# A two-helix minibinder against a Leuconostoc fallax Crp-type protein

The starting design is a 66-residue minibinder that lays two helices against a largely helical face of an HTH crp-type domain-containing protein from Leuconostoc fallax. All structures and outcomes here are predictions, and none rests on a binding measurement.

Target sequence: MNVSEQLCVQLVPLFKQLGLASQRKIEQLVEYHYVKRGEMVFSPLMSQQMIMIKSGSIKIFQLSTDGQEQLLRVLSAGEYAGERWLFGQKNETLYAQARVDSEVCLIRYQNFNQLLLQYPSLSIQLLQLTIEKVNHLEQHRQILAISRVEARIAAYLMMLQQEQNQSDITMPYKLKELATYLGTTPETISRKLKLLERHQLVVRNHMHIKLLNIPALQEMYL

Starting design: SSSDDELRPLIAVNRILVRVLLEALRRAREERRRGGGDDDDEDDEHYDKLLKQARRSVRKLERFLQ

In silico complex, binder last:
């Protein structure tokens, strides 16, 4: 499905994770704008809003003290910016200007804040999603701080065991993806998994791994 | 690092969501006082539970920044 056929809120990962009914409540706040090349979508201090790009291209820039444009980002169809302004931060420096004729979606802070006040359950859903994201980011950071790759694998397997609450775990990543997630190569992951098998710590069957000695796995990274 | 760049916005979002929940609870209590009774004790317990969850979540997030 292309970008022009989605709800605008589905371009924002935080909102996409909500149920469709919640997405539609937020979508009702969306203003649709056609902007011509060179038109400003927003300027500093005028209003707080999030933008989502349906088509075209928008540049985000700030001005230096002598008035020179400092380009920060270019947004294409499917991209978004300004989510922090929906949550109360003010835009003191940034301009958004169409590089070509563009179609943009806007959500304004005042309207979003009123929606959250009207539907406290929506605020709780968003809070739970952001906490889950933060927990996942911190766990990933902690695993990457482990110097030995076999210990990173052990820590990762124990994370999955705790999430799935069983010793026969399903691997969510294929070898190449797991190597990226753990900051190493597919060849290194493969060697270290074989090492864990030889030491009788795990048994592999395709995308399933059975943990044979949880205390030993935990000791590798503690 | 890139993890810190992702965490700070999420923590800011969560602080605002807690403030929104506090205001929603305040409004619910004020409406009950105008209605004259304890008919909404279940709603107050529901909002109090949600508020406790939200406050625990903010404390957990603040720990991640240390």
């Amino acid at each position: 499905m292309n970008v022009s056929e989605q709800l605008c809120v589905q371009l924002v990962p935080l909102f996409k994770q909500l149920g469709l009914a919640s997405q539609r409540k937020i979508e009702q706040l969306v203003e649709y704008h056609y902007v011509k090349r060179g038109e400003m979508v927003f300027s500093p201090l005028m209003s707080q809003q999030m933008i989502m790009i349906k088509s075209g291209s928008i540049k985000i820039f700030q001005l230096s003290t002598d008035g020179q444009e400092q380009l920060l980002r270019v947004l294409s169809a499917g991209e978004y910016a300004g989510e922090r302004w929906l949550f109360g931060q003010k835009n003191e420096t940034l301009y958004a200007q169409a590089r070509v004729d563009s179609e943009v979606c806007l959500i304004r802070y005042q309207n979003f804040n009123q929606l959250l006040l009207q539907y406290p359950s929506l605020s709780i859903q968003l809070l739970q999603l952001t906490i889950e994201k933060v927990n996942h980011l911190e766990q990933h950071r902690q695993i990457l701080a482990i110097s030995r790759v076999e210990a990173r694998i052990a820590a990762y397997l124990m994370m999955l065991q705790q999430e799935q609450n069983q010793s026969d775990i399903t691997m969510p990543y294929k070898l190449k993806e797991l190597a990226t997630y753990l900051g190493t190569t597919p060849e290194t992951i493969s060697r270290k998994l074989k090492l864990l098998e030889r030491h009788q710590l795990v048994v592999r069957n395709h995308m399933h791994i059975k943990l044979l000695n949880i205390p030993a796995l935990q000791e590798m990274y503690l | 690092s890139s993890s810190d760049d992702e965490l700070r916005p999420l923590i800011a979002v969560n602080r605002i969501l807690v403030r929104v929940l506090l205001e929603a609870l305040r409004r619910a209590r004020e409406e009950r006082r105008r209605g004259g009774g304890d008919d909404d004790d279940e709603d107050d317990e529901h909002y109090d539970k949600l508020l406790k969850q939200a406050r625990r979540s903010v404390r957990k997030l603040e720990r991640f920044l240390q």

Helix 1 supplies most of the interface. Near its start, binder Asp4 forms a salt bridge with target Arg141. Further along, binder Leu7, Leu10, Leu17 and Leu21 follow a strip of the target from Leu137 to Ser123, while binder Val13 and Ile16 meet target Phe87. Helix 2 runs alongside, touching target Ile124, Ile131, Val134, Asn135 and Glu138. Each design is made from, and compared with, the baseline, meaning the best design so far.

## The flanks and the Ile124 patch

R27S leaves the modelled interface about the same. Binder Arg27, late in helix 1, only grazes target Leu117, and serine makes no lasting contact, so there seems to be little to lose. The mutation is not kept.

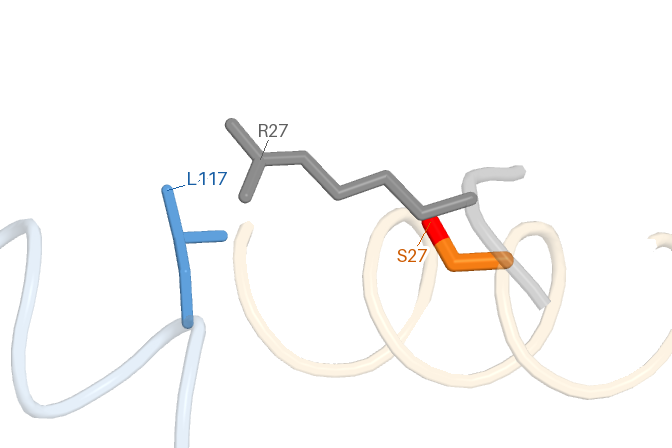
R27S beside target Leu117, with the old side chain in gray, the new one in orange and the target's residues in blue. These views use one predicted model apiece and draw its polar contacts as dashes; the description keeps to bonds found in a majority of the models.

With Q53R, the design is about as likely to bind, by the model, and the baseline stands. Binder Gln53 on helix 2 brushes target Gln128. The arginine variant cannot be placed reliably, so its contacts are unknown.

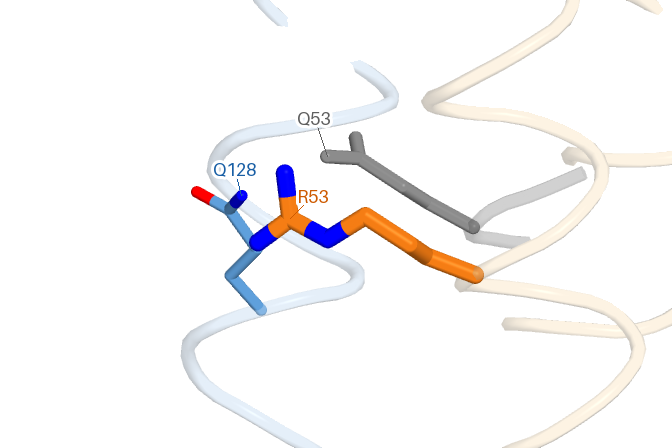
Q53R near target Gln128, with the variant laid onto the earlier design's pose.

L21I+K60N makes no real difference to the modelled interface and is set aside. Binder Ile21 keeps leucine's contacts with target Ser123 and Ile124 and adds Leu127. On helix 2, Asn60 gives up lysine's hydrogen bond to target Asn135 and only just reaches Glu138. The gain and loss may cancel, or both may be minor.

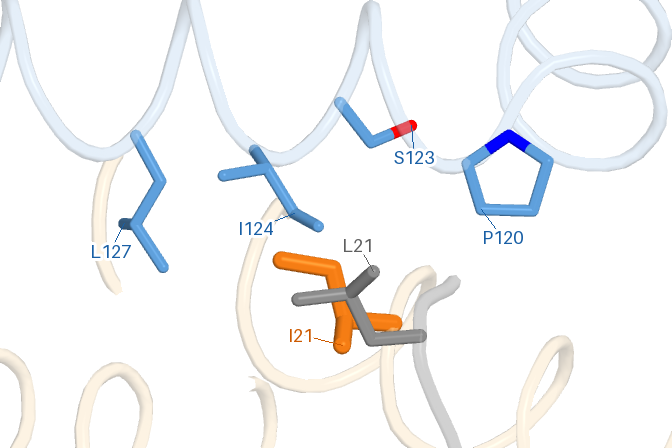
L21I among target Pro120, Ser123, Ile124 and Leu127.

## The site between Phe87 and Thr130

With V13F+N14V, the modelled interface improves greatly. In the middle of helix 1, Val13 touches only target Phe87, whereas the larger phenylalanine spans Glu83, Arg84, Phe87 and Thr130. Binder Val14 trades asparagine's hydrogen bond to target Thr130 for packing against Thr130 and Ile131, and still touches Leu127. Binder Glu6 also gains a salt bridge to target Arg84. Fuller nonpolar packing is a likely cause, though neither mutation is tested alone. Both enter the baseline.

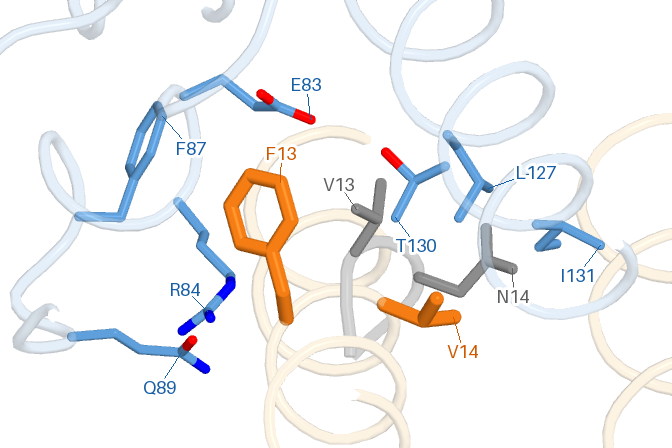
V13F+N14V with target Glu83, Arg84, Phe87, Leu127, Thr130 and Ile131.

S2G+F13R is, by the model, no more or less likely to bind, and is not carried forward. Binder Gly2 loses serine's contacts with target Gln62 and Gln70. Binder Arg13 still lies against target Phe87 and Thr130 and forms a salt bridge with Glu83, while the bridge from binder Glu6 to target Arg84 disappears. Arginine's long chain and charge may together stand in for the ring.

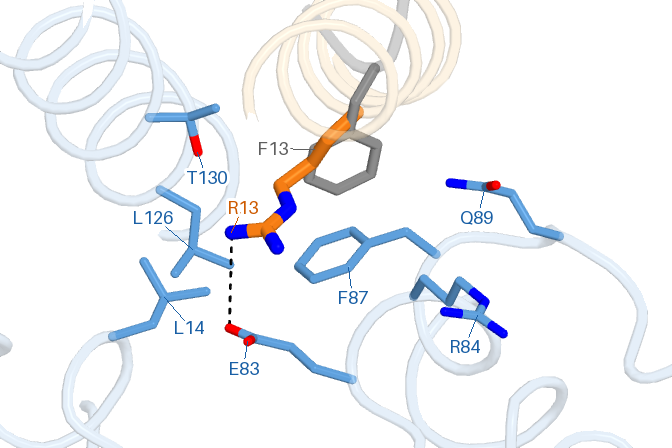
F13R with target Glu83, Arg84, Phe87 and Thr130.

F13Y makes the modelled interface deteriorate. Binder Tyr13 rests on target Leu86 and Phe87, leaving Glu83, Arg84 and Thr130, and binder Glu6 loses its contacts with target Arg84 and Leu94. The only chemical difference is a hydroxyl, which may be hard to accommodate at the tip of a rigid ring. Phe13 stays.

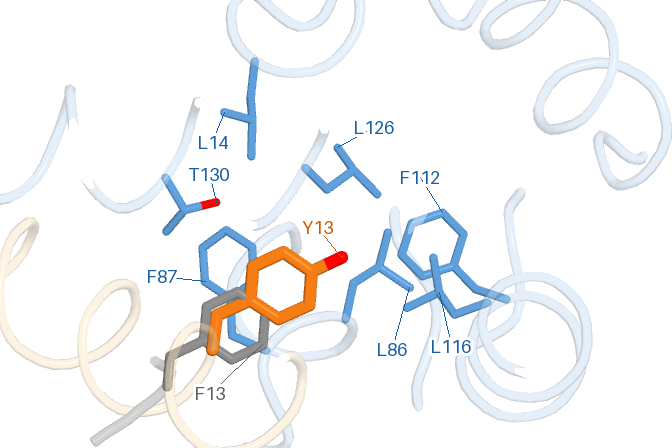
F13Y near target Leu86, Phe87, Leu126 and Thr130.

## Along the strip from Ile124 to Leu144

L7M+L50V leaves the modelled interface much as it is, and the baseline holds. Binder Met7 keeps leucine's contact with target Leu137 and extends to Arg141. On helix 2, Val50 stays on target Ile124 but exchanges Pro120 for Leu127 and Gln128. Binder Ser3 meanwhile stops packing against target Arg141, so contact seems mostly to be redistributed.

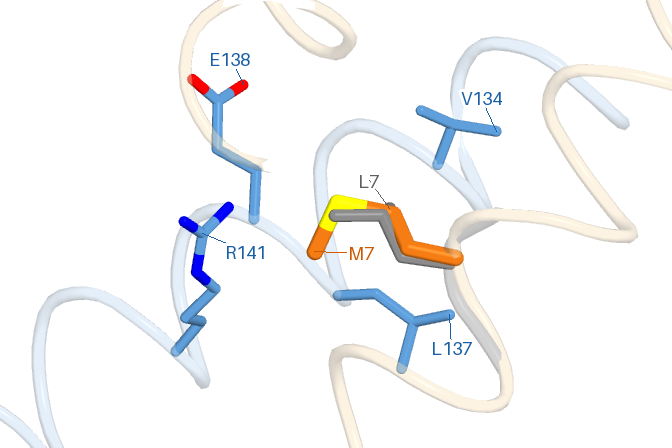
L7M beside target Val134, Leu137, Glu138 and Arg141.

L21I+L50V is less likely to bind, by the model, and is dropped. Both binder positions lose target Pro120: Ile21 picks up target Leu127 instead, and Val50 holds only target Ile124. Each mutation has appeared in a neutral pair, L21I on the earlier baseline, so the cost may come from replacing both leucines around one patch with beta-branched residues.

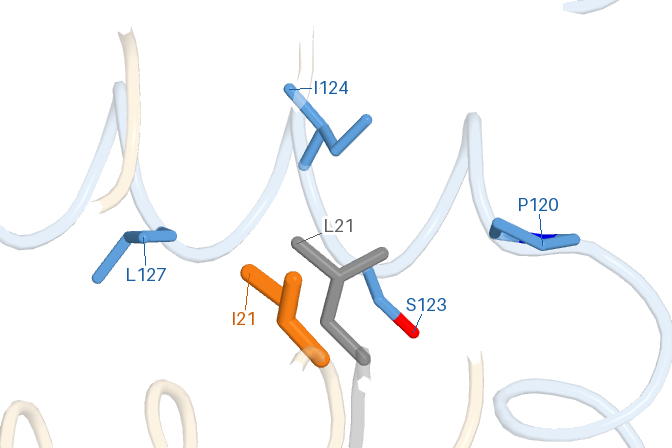
L21I facing target Pro120, Ser123, Ile124 and Leu127.

S3I+F64V improves the modelled interface. Binder Ser3 hydrogen-bonds to target His140 and touches Arg141, while isoleucine packs against both and also reaches Leu137 and Leu144. At the end of helix 2, Phe64 only skims target Glu138, and Val64 has no stable partner. The contacts suggest that Ile3 helps by covering a hydrophobic patch, but its effect is not isolated. The baseline takes both mutations.

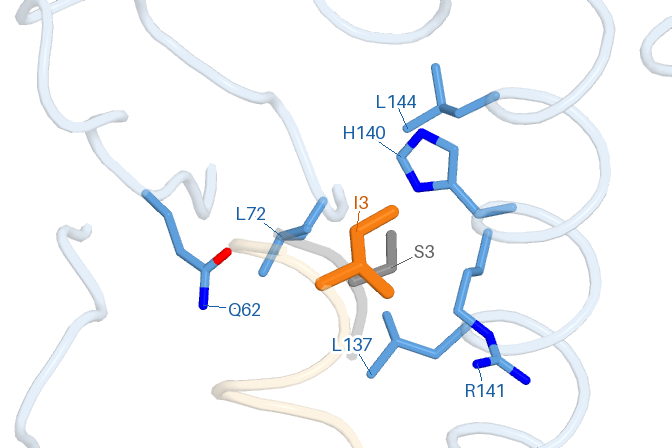
S3I among target Leu137, His140, Arg141 and Leu144.

With L10D+A12G, the modelled interface deteriorates sharply. Binder Leu10 sits against target Thr130, Lys133 and Val134; aspartate gains a salt bridge to Lys133 but loses Val134. Binder position 12 goes from grazing target Gln89 to grazing Phe87. The whole binder shifts, and its Glu6 loses the bridge to target Arg84. A charge in a nonpolar seat and a helix-weakening glycine could each contribute, and neither is kept.

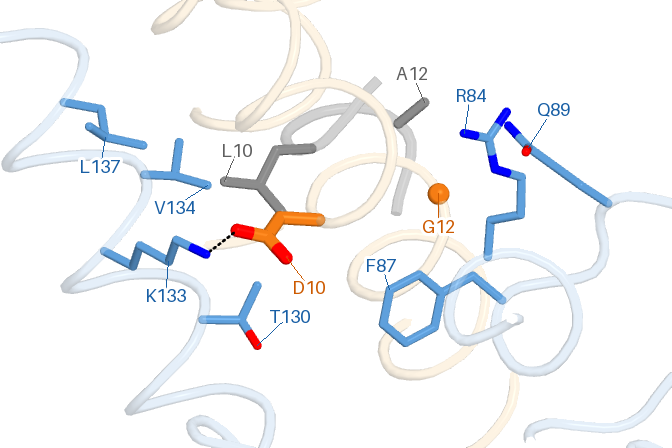
L10D+A12G with target Phe87, Gln89, Thr130, Lys133 and Val134.

D4E+P9T is about as likely to bind as the baseline, by the model, and is not adopted. Binder Glu4 touches target Arg141 without aspartate's salt bridge. Binder Thr9 leans on target Arg84, replacing the backbone hydrogen bond from proline to target Gln89. Neither polar link appears essential in this combination.

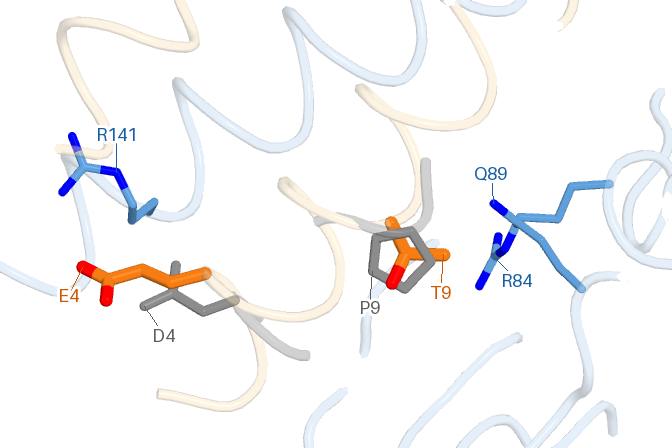
D4E+P9T near target Arg84, Gln89 and Arg141.

## Helix 1, from the Gln62 strand to Pro120

Under S2E+L21E the modelled interface deteriorates, so the baseline is unchanged. Binder Glu2 keeps the backbone hydrogen bond to target Gln62 and adds packing with Ser64 and Gln70. Binder Glu21 hydrogen-bonds to target Ser123 but puts a charge beside Ile124, where leucine offers a nonpolar surface. Nearby, binder Leu25 and Arg27 lose target Pro120 and Leu117. Position 21 is the more plausible source of the cost, although the pair leaves this open.

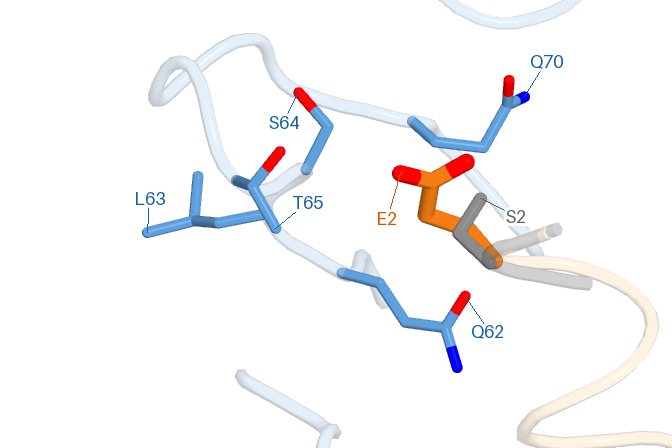
S2E beside target Gln62, Ser64 and Gln70.

F13Y+L25A is far less likely to bind, by the model, and is discarded. This time binder Tyr13 keeps phenylalanine's partners, so its contacts do not explain the result. The short Ala25 loses leucine's contact with target Pro120, and binder Val14 and Glu23 lose target Ile131 and Leu117. Tyrosine is unfavorable alone on the earlier baseline, and trimming Leu25 may add to that.

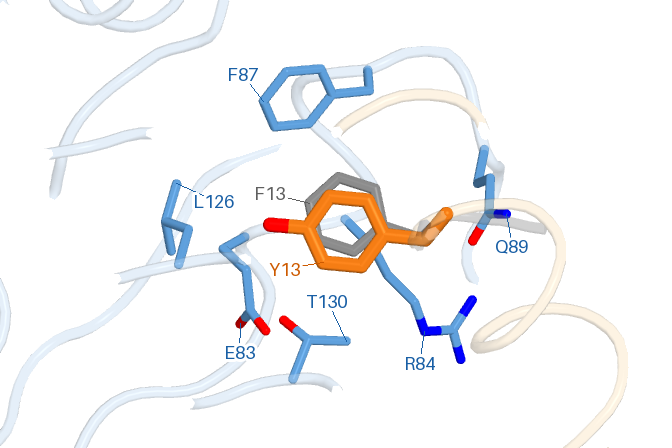
F13Y among target Glu83, Arg84, Phe87 and Thr130.

## The binder's termini and the His140 patch

K60E has no appreciable effect on the modelled interface. In this baseline, binder Lys60 on helix 2 has no persistent target contact, and glutamate finds none either, which probably explains why reversing the charge matters so little. Lysine stays.

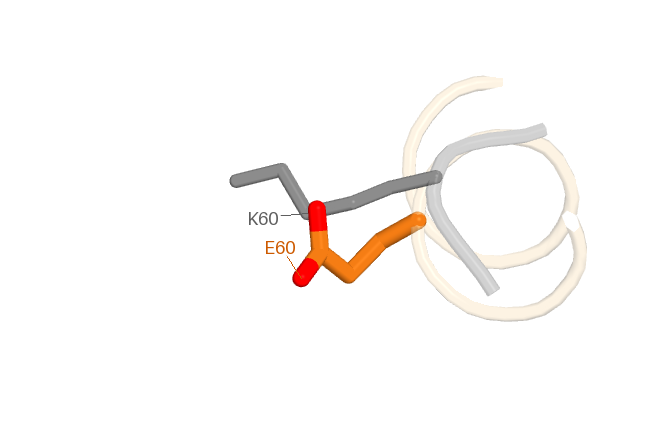
K60E, with no target residue close enough to be drawn.

S2G+L65M leaves the design about equally likely to bind, by the model, and is not kept. Binder Gly2 retains the backbone hydrogen bond to target Gln62 while losing the one from serine's side chain. Binder Met65 gives up leucine's contact with target Glu138. Both of these near-terminal side chains seem to contribute little.

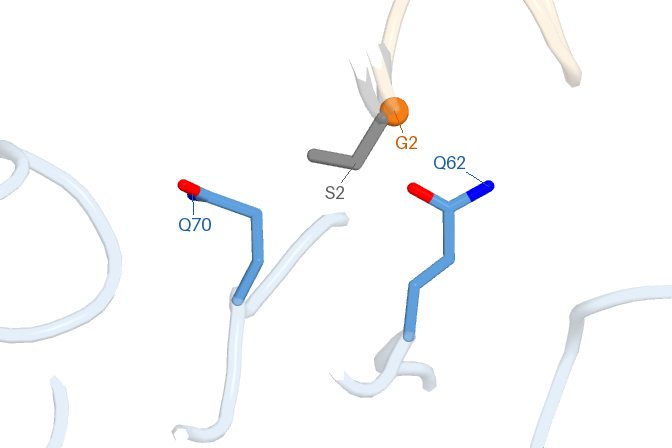
S2G next to target Gln62 and Gln70.

I3D+V58T causes the modelled interface to deteriorate. Binder Asp3 hydrogen-bonds to target His140 and the backbone of Arg141, but loses isoleucine's packing with Leu137 and Leu144. On helix 2, Thr58 loses valine's faint contact with target Ile131. The new hydrogen bonds apparently fail to make up for the lost nonpolar contact, and the baseline stands.

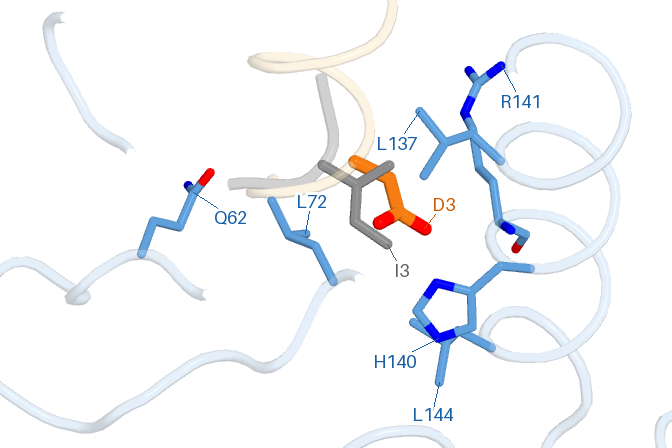
I3D with target Leu137, His140, Arg141 and Leu144.

With I3Y+A24I, the design is much less likely to bind, by the model. Binder Tyr3 keeps isoleucine's partners and adds a hydrogen bond to target His140. Binder Ile24 touches target Pro120 but loses alanine's contact with Leu117. Binder Ser2, Leu17 and Glu23 also lose interactions, suggesting that extra bulk at one or both ends of helix 1 disturbs its seating. Neither mutation is retained.

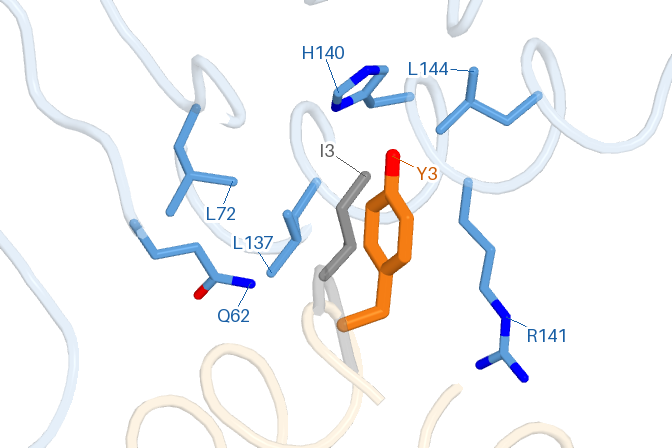
I3Y against target Leu137, His140, Arg141 and Leu144.

## Helix 2 against Ile131 and Val134

S57L improves the modelled interface and joins the baseline. Binder Ser57 touches target Ile131, whereas leucine reaches Val134. Binder Leu50 gains target Leu127 and Gln128, and binder Ala54 gains target Ile131, although Ile11 and Val14 on helix 1 lose contacts. Leucine is nonpolar and favors helices, so it plausibly settles helix 2 onto this hydrophobic strip.

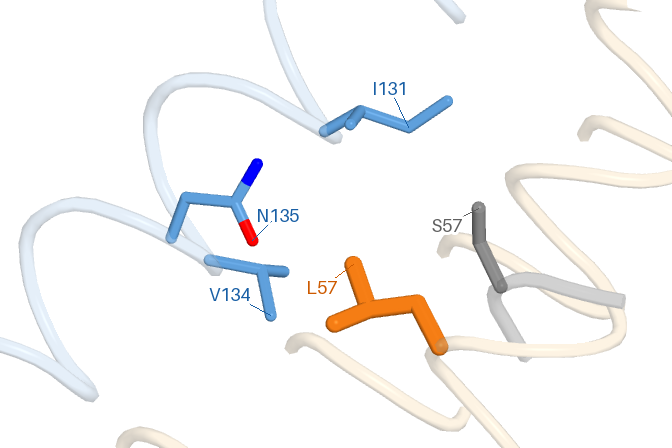
S57L near target Ile131, Val134 and Asn135, with the old binder laid onto the new pose.

## The whole interface

The best design carries S3I+V13F+N14V+S57L+F64V. By the model, it is far more likely to bind than the starting design, and its interface is predicted with confidence.

Final design: SSIDDELRPLIAFVRILVRVLLEALRRAREERRRGGGDDDDEDDEHYDKLLKQARRLVRKLERVLQ

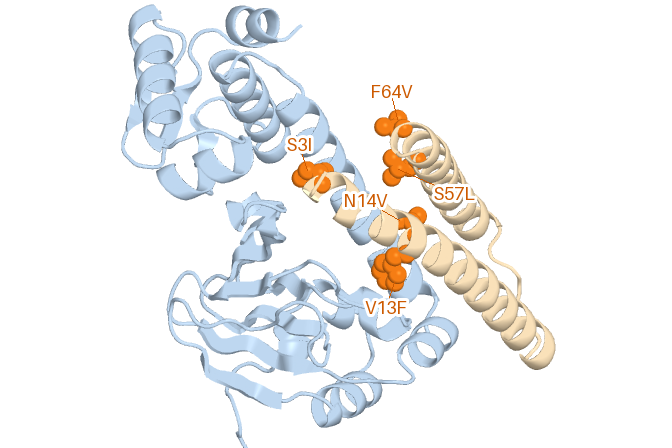
The final complex, with the target in pale blue, the binder in pale orange and side chains that differ from the start as orange spheres.

The predictions favor a continuous nonpolar face on binder helix 1. It runs from a medium-sized aliphatic residue at position 3, against target Leu137 and Leu144, through leucines at binder positions 7, 10, 17 and 21, to a small residue at 24. Binder position 13 suits phenylalanine, introduced together with Val14, between target Phe87 and Thr130; arginine appears tolerated there. On helix 2, leucine at 57 is the one gain traced to a single mutation. Binder positions 2, 27, 60 and 65 look permissive.

The predictions disfavor tyrosine at binder position 13. On the evidence of paired mutations, they also disfavor acidic residues at 3, 10 and 21, even when these make new polar bonds, as well as added bulk at 3 and 24 together and beta-branched residues at both 21 and 50.